Engineer: The target is a bacterial Rrf2 family transcriptional regulator.

Target sequence: MLLSTKITYSVRSLAYIANYVSGQRPIPLSEIAEVEGISLHYLEQLFNKLRRGGIVNSVRGPKGGFLLARPATAISIDDIIQVLGIEVFSNLAEGDGTEAPSDRSCIHGTGRMWVEFRDYIRTYLGHRTLQEIIDDCHQKAGDAAVSSGSHVA

Starting minibinder: GALETLAQMREALRRVFDPADFAELNALVQEAERQVERAQRLPGNDDAENAADRAFVRLVKRIVRLTGENPGVTASDIKDLQVLIAAFVFSN

Backbone model:
């Protein structure tokens, strides 16, 4: 889905930046678009959010592009989700919050279940780092075949 | 993918809620389906994708509210809905 697409494309693009050059040179979005098969326009929209959220820094000029703002070990999947503005989980506590429940409403227990769900998801994703995703990709490529050795280049 | 998850969500909502509440929720599912289909036809279109995301957020907000207003909704029902919300966000 589109939420999943925003997350997936962001993680793939950020992993390319971290993996390809170990964060040493700025990576232009046109290069990511070509390699990952993601439209340049879509990447521009994602990276505007990622830059404003402090996940990446932009570098201007003909050799410009994007760098990670911090090491891949310091970027969690939750960090990425938050800067993409995905609101599905942030509003789970009490629905829209302003309308009183009817006298038929459940006791506080249902609201608690939604808050606990949000907190569980945020905690789990807060412990999953971009570096773990990169490492997992390298392990699977090494396990499956020896034919492609250029992920790091 | 996203449409399959929305179909699964519709069936879970039908099971959990009475017909009047389900009719309201199904209208939101159908709107989310329309917006997902539009976004799939317009890949990379930010407006189409944002519309699909907003449609899903509206659906989720209403689900959360109705579970709090309906004494017949069980903890097991809520857990089933939570799994499908997570699937929509992460598994497409």

Analyst: Every structure and binding effect we discuss is computed, not measured.

Engineer: If the first trial makes V64D in the binder, do we lose affinity?

Analyst: Yes, predicted affinity falls sharply. V64, on binder helix 3, rests against target L92, G95 and W114. With aspartate there, the complex cannot be modelled with confidence, probably because burying a charge against this greasy surface is costly. We keep the starting design as the baseline.

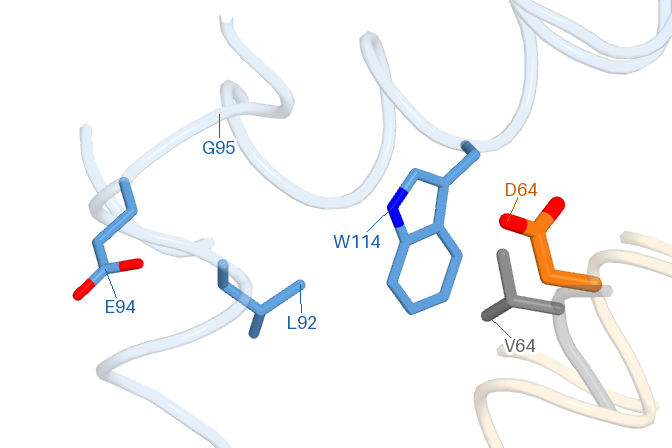
V64D near target L92, E94, G95 and W114, with the old side chain in gray, the new one in orange and target residues in blue. Here and below, any dashes link polar atoms that lie close in one sampled model; the discussion ignores those that don't recur across predictions.

Engineer: Would D46L, V57S and V89I together disrupt binding?

Analyst: No, they enhance predicted binding and give a new baseline. On helix 3, L46 keeps the aspartate's contact with target Q45 and also reaches K6 and Y42. Serine 57 trades the valine's contact with target V88 for a hydrogen bond to its backbone, meets E87, and bonds to N91 through its own backbone. On helix 4, I89 retains target L3, V88 and F89 and adds M1, but loses a backbone bond to S4. The salt bridge from binder R65 to target E99 also goes. Broader nonpolar contact may explain the gain, though no single substitution can take the credit.

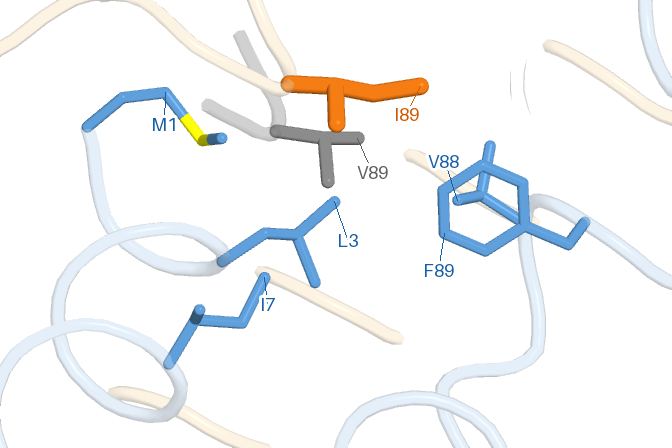
V89I among target M1, L3, I7, V88 and F89.

Engineer: Where does E69Q stand relative to the baseline in binding the target?

Analyst: Level with it in the predictions, so the baseline stays. E69, on helix 3, only grazes target R104, and glutamine finds no lasting partner. The charge seems to contribute little.

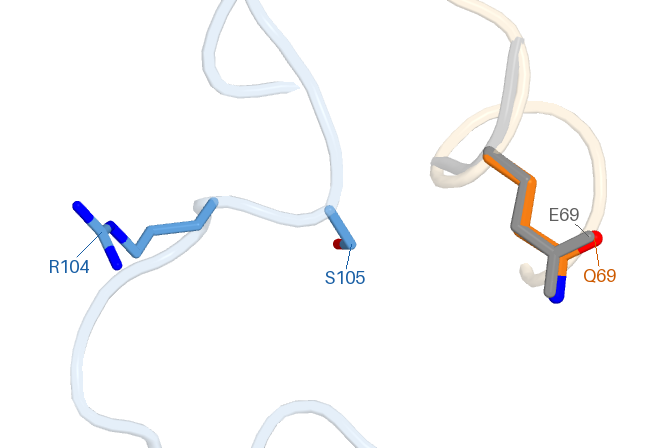
E69Q beside target R104 and S105.

Engineer: If we make S91L, do we lose affinity?

Analyst: No, predicted affinity holds, and we leave the baseline alone. S91, in the binder's tail, shares a backbone hydrogen bond with target M1. Leucine gives up that contact, suggesting the bond is dispensable.

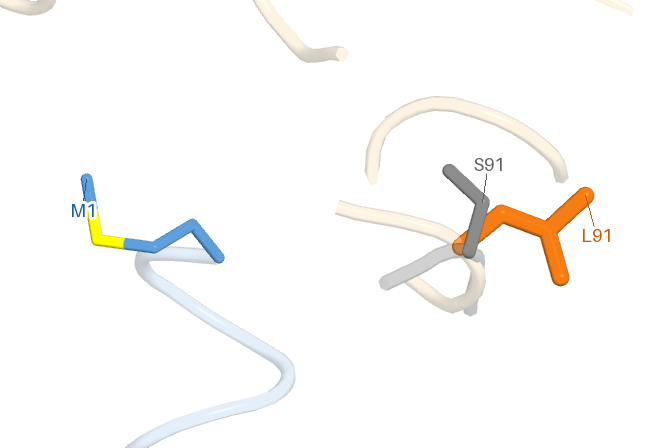
S91L next to target M1.

Engineer: Would G68A disrupt binding?

Analyst: No, modelled binding looks undisturbed, with no gain to carry forward. G68, on helix 3, skims target R104, S105 and T110, and alanine still brushes R104 and T110. There appears to be room for a methyl group but little for it to grip.

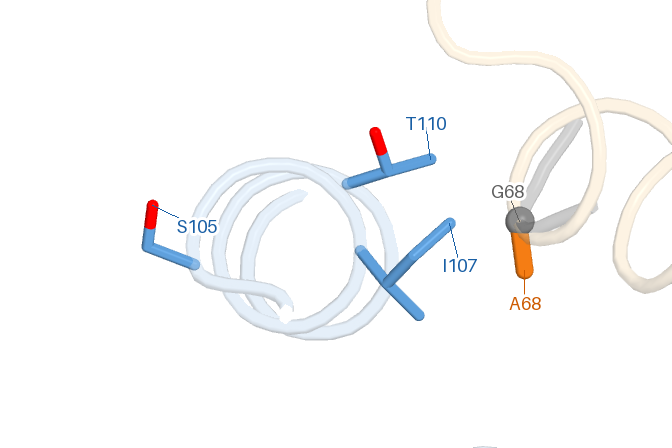
G68A near target S105, I107 and T110.

Engineer: How does N50D compare with the baseline?

Analyst: It comes out ahead in predicted binding and becomes the baseline. N50, on helix 3, hydrogen bonds to target K6. Aspartate is almost the same size but negatively charged, and it forms salt bridges with both K6 and K49 of the target. Matching that positive patch is the likely source of the gain.

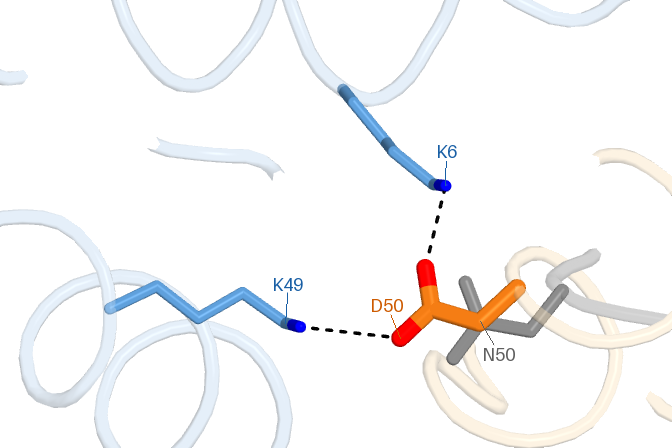
N50D with target K6 and K49.

Engineer: If we combine E49K, D50G and F88W, do we lose affinity?

Analyst: Yes, predicted affinity drops steeply, so we drop them. Binder E49, on helix 3, lies against target T5 and Y42 and hydrogen bonds to the tyrosine, D50 pairs with the lysines, and F88, on helix 4, has a backbone bond to target M1. None of the replacements holds a contact, and binder D53 loses its salt bridge to target K6. Removing acids and adding a lysine beside a positive patch plausibly hurts, but the tryptophan may share the blame.

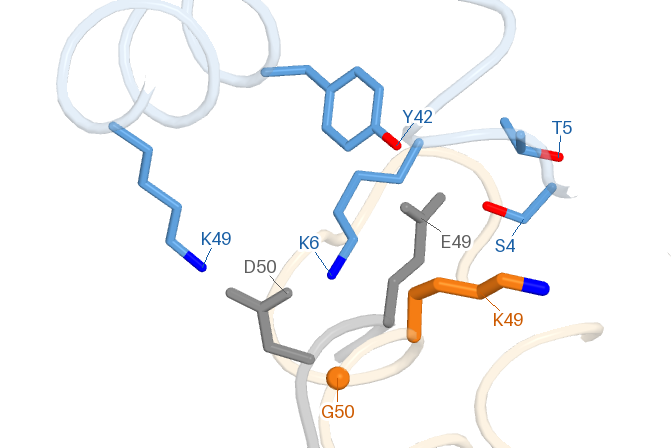
E49K and D50G near target S4, T5, K6, Y42 and K49.

Engineer: Would E49I, K79Y and S91F disrupt binding?

Analyst: Yes, predicted binding is severely disrupted, and the baseline stands. I49 touches target L2, K6 and Y42 but cannot make the glutamate's hydrogen bond. On helix 4, tyrosine 79 loses the lysine's contact with target M113, while F91 merely brushes M1 where serine bonded to it. Binder D53 again parts from target K6. Since leucine is tolerated at 91, I suspect the other positions more, though this trial cannot separate them.

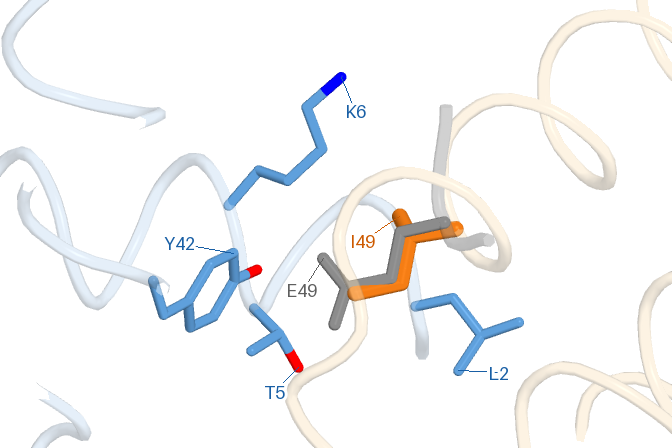
E49I among target L2, T5, K6 and Y42.

Engineer: Where does a variant with E49F, S57F and A86F stand?

Analyst: Behind the baseline in predicted binding, so it is set aside. F49 keeps contact with target Y42 but no hydrogen bond. F57 touches target L3, V88 and N91, giving up the serine's bonds. On helix 4, F86 reaches target F117 and I121, where alanine scarcely met F117. Meanwhile binder F56 and V60 come away from target V88, and V60 from L92. The added rings may prop the surfaces apart. Every variant replacing E49 has fared worse, but always with other substitutions present.

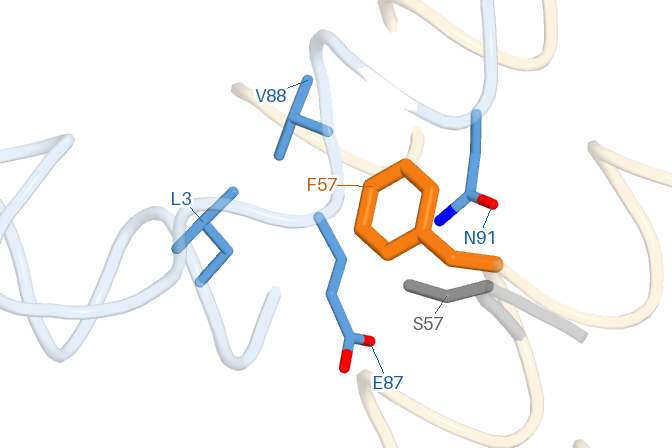
S57F near target L3, E87, V88 and N91.

Engineer: If we make V64L, do we lose affinity?

Analyst: Yes, the predicted loss is large, so valine stays. Leucine still touches target L92 and W114, but binder V60 loses L92, and S57 exchanges its bond to the target V88 backbone for one to N91. I infer that the longer side chain shifts helix 3. Taken with V64D, this suggests the site needs the right shape as well as a nonpolar residue.

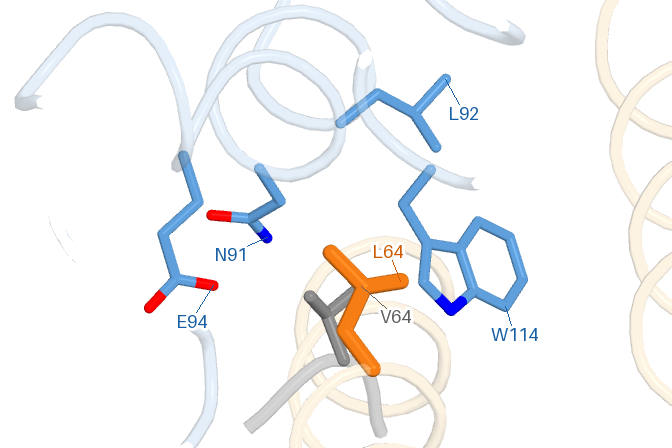
V64L beside target N91, L92, E94 and W114.

Engineer: Would R58E disrupt binding?

Analyst: No, binding looks much the same in the model, and the baseline is unchanged. R58, on helix 3, has only a glancing contact with target N91. Glutamate brings a like charge near target E87 without an evident penalty, perhaps because the position is exposed to water.

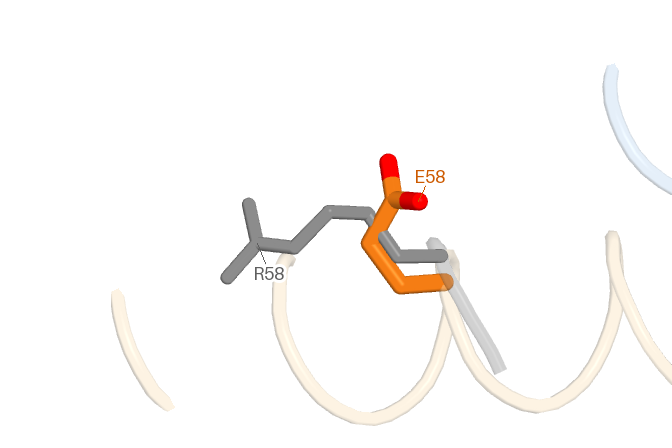
R58E on the binder, with no target residue close enough to be drawn.

Engineer: How does G44Q measure up against the baseline?

Analyst: It is ahead in predicted binding, and we adopt it. G44, in the loop before helix 3, hardly reaches target Y42. Glutamine lies against target Y9, I38 and Y42 and hydrogen bonds to the backbone of G37 and S39. Its length and amide tip seem to extend the interface onto surface that glycine leaves unused.

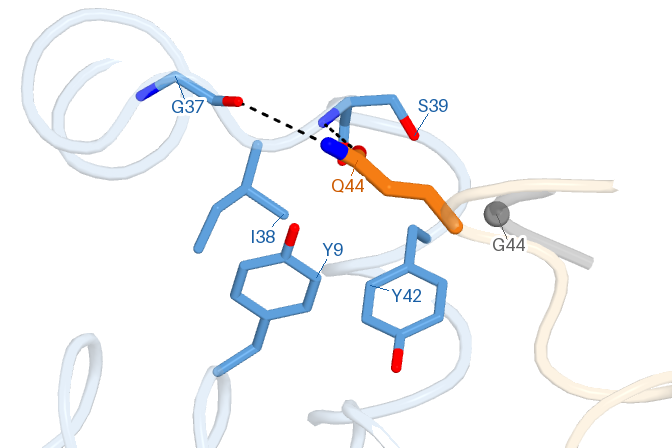
G44Q among target Y9, G37, I38, S39 and Y42.

Engineer: If we make Q44N, N45K and N70D, do we lose affinity?

Analyst: Yes, predicted affinity falls, so we keep the baseline. All are loop positions. Asparagine 44, a carbon shorter, touches only target S39 and loses the glutamine's hydrogen bonds. Position 45 grazes target Y42 either way, and 70 has no stable partner before or after. Lost reach at 44 is the likeliest cause, though it is not isolated here.

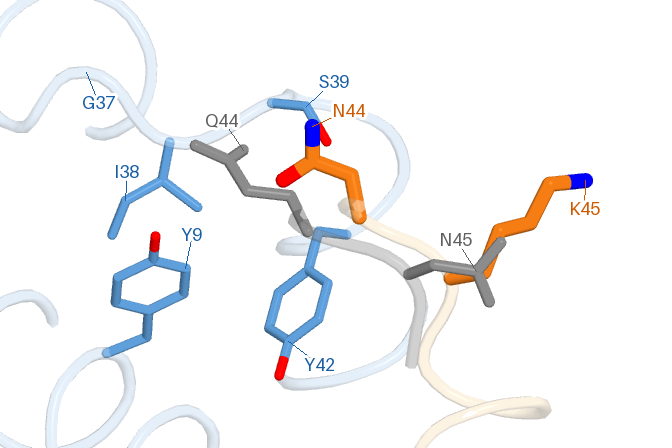
Q44N and N45K near target Y9, G37, I38, S39 and Y42.

Engineer: Would T67V disrupt binding?

Analyst: Yes, modelled binding weakens, and threonine stays. T67, on helix 3, hydrogen bonds to target W114. Valine has a similar shape with a methyl in place of the hydroxyl, and it contacts target T110 instead. That nonpolar contact apparently does not repay the lost bond.

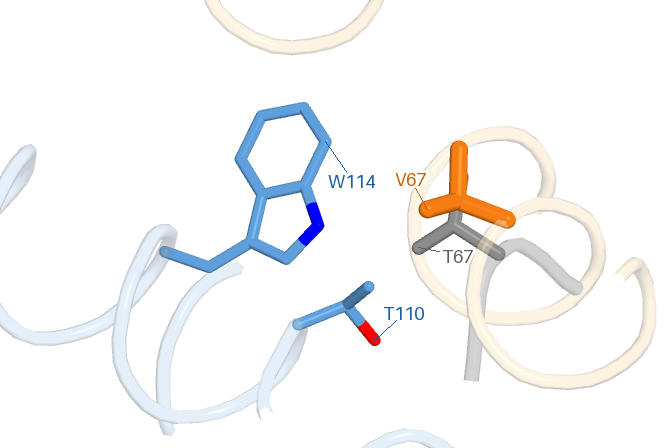
T67V with target T110 and W114.

Engineer: Where does S57A stand against the baseline?

Analyst: Level in predicted binding, so we retain serine. Alanine keeps the contacts with target E87 and V88 and the backbone bond to N91, but loses the hydrogen bond to V88. Small size may therefore matter more here than the hydroxyl.

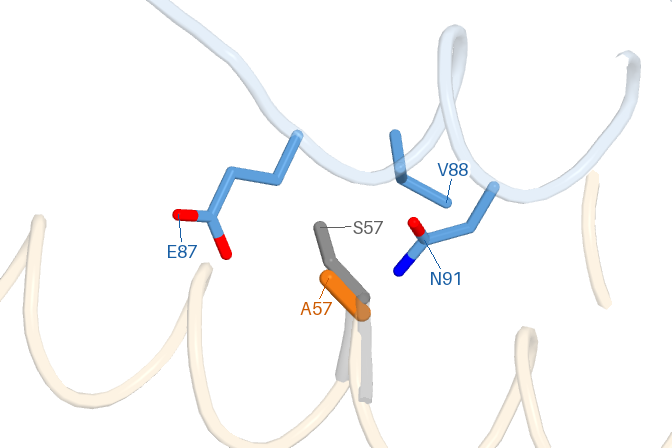
S57A beside target E87, V88 and N91.

Engineer: If we try E69Q on the current baseline, do we lose affinity?

Analyst: No, predicted affinity is again maintained, and we carry nothing forward. Neither residue engages the target consistently. Binder N92 gains a hydrogen bond to target S4, with no apparent benefit.

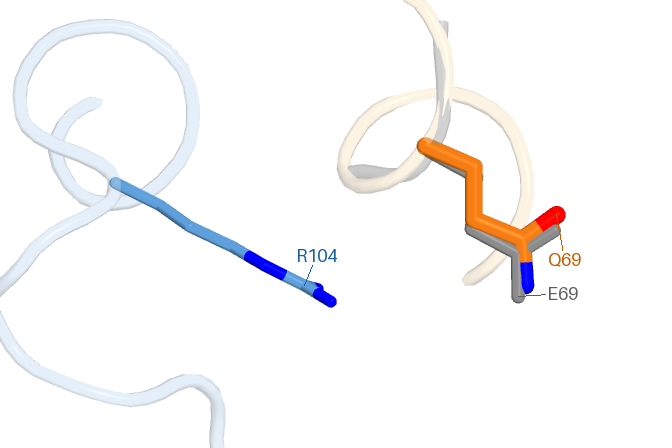
E69Q near target R104.

Engineer: Would G68Q disrupt binding?

Analyst: No, predicted binding is about the same, and the baseline stays. Glycine skims target S105, H108 and T110, while glutamine just brushes I107, G111 and W114. Unlike at binder position 44, the longer side chain seems to find nothing to hold.

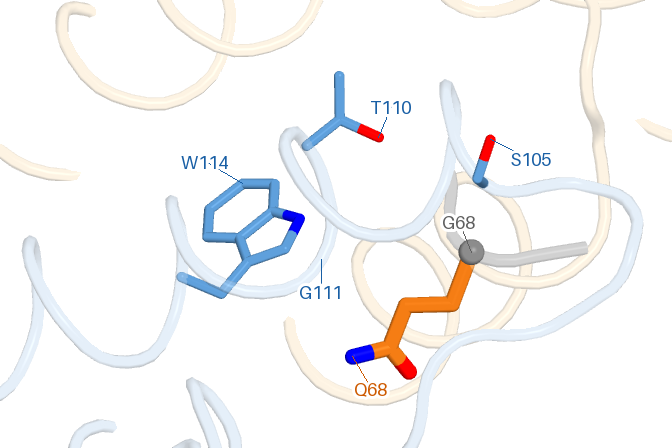
G68Q near target S105, T110, G111 and W114.

Engineer: Which design is best overall?

Analyst: The one carrying G44Q, D46L, N50D, V57S and V89I. Its modelled interface is confident, and its predicted binding is far better than the starting design's.

Final sequence: GALETLAQMREALRRVFDPADFAELNALVQEAERQVERAQRLPQNLDAEDAADRAFSRLVKRIVRLTGENPGVTASDIKDLQVLIAAFIFSN

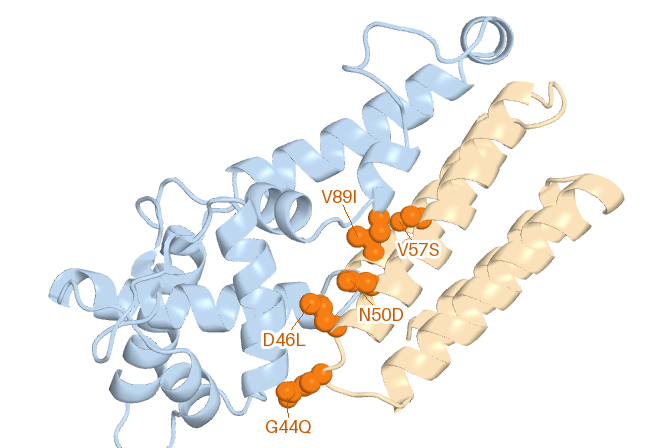
The whole final complex, with the target in pale blue, the binder in pale orange and side chains that differ from the start as orange spheres.

Engineer: What does this target want from a binder?

Analyst: The predictions favor a closely fitted nonpolar core. Binder F56, V60, I63 and V64 cover target V88, L92 and W114, with valine preferred over leucine or aspartate at 64 and threonine at 67 to hydrogen bond to W114. On helix 4, I78, Q82, I85, I89 and F90 meet a surface that includes target F89, M113, W114, F117 and I121, though their individual contributions are untested.

Beside that core, the predictions favor acids at binder 50 and 53 facing the target's lysines, glutamate at 49 and probably leucine at 46 against target Y42, and glutamine at 44 to reach the backbone of target G37 and S39. Serine or alanine suits binder 57, while 58, 68, 69 and 91 tolerate the single substitutions tried without gain. The models argue against charge or extra length at 64 and losing the hydroxyl at 67. Less certainly, they also argue against crowding 57, shortening 44 or removing the acids near target K6.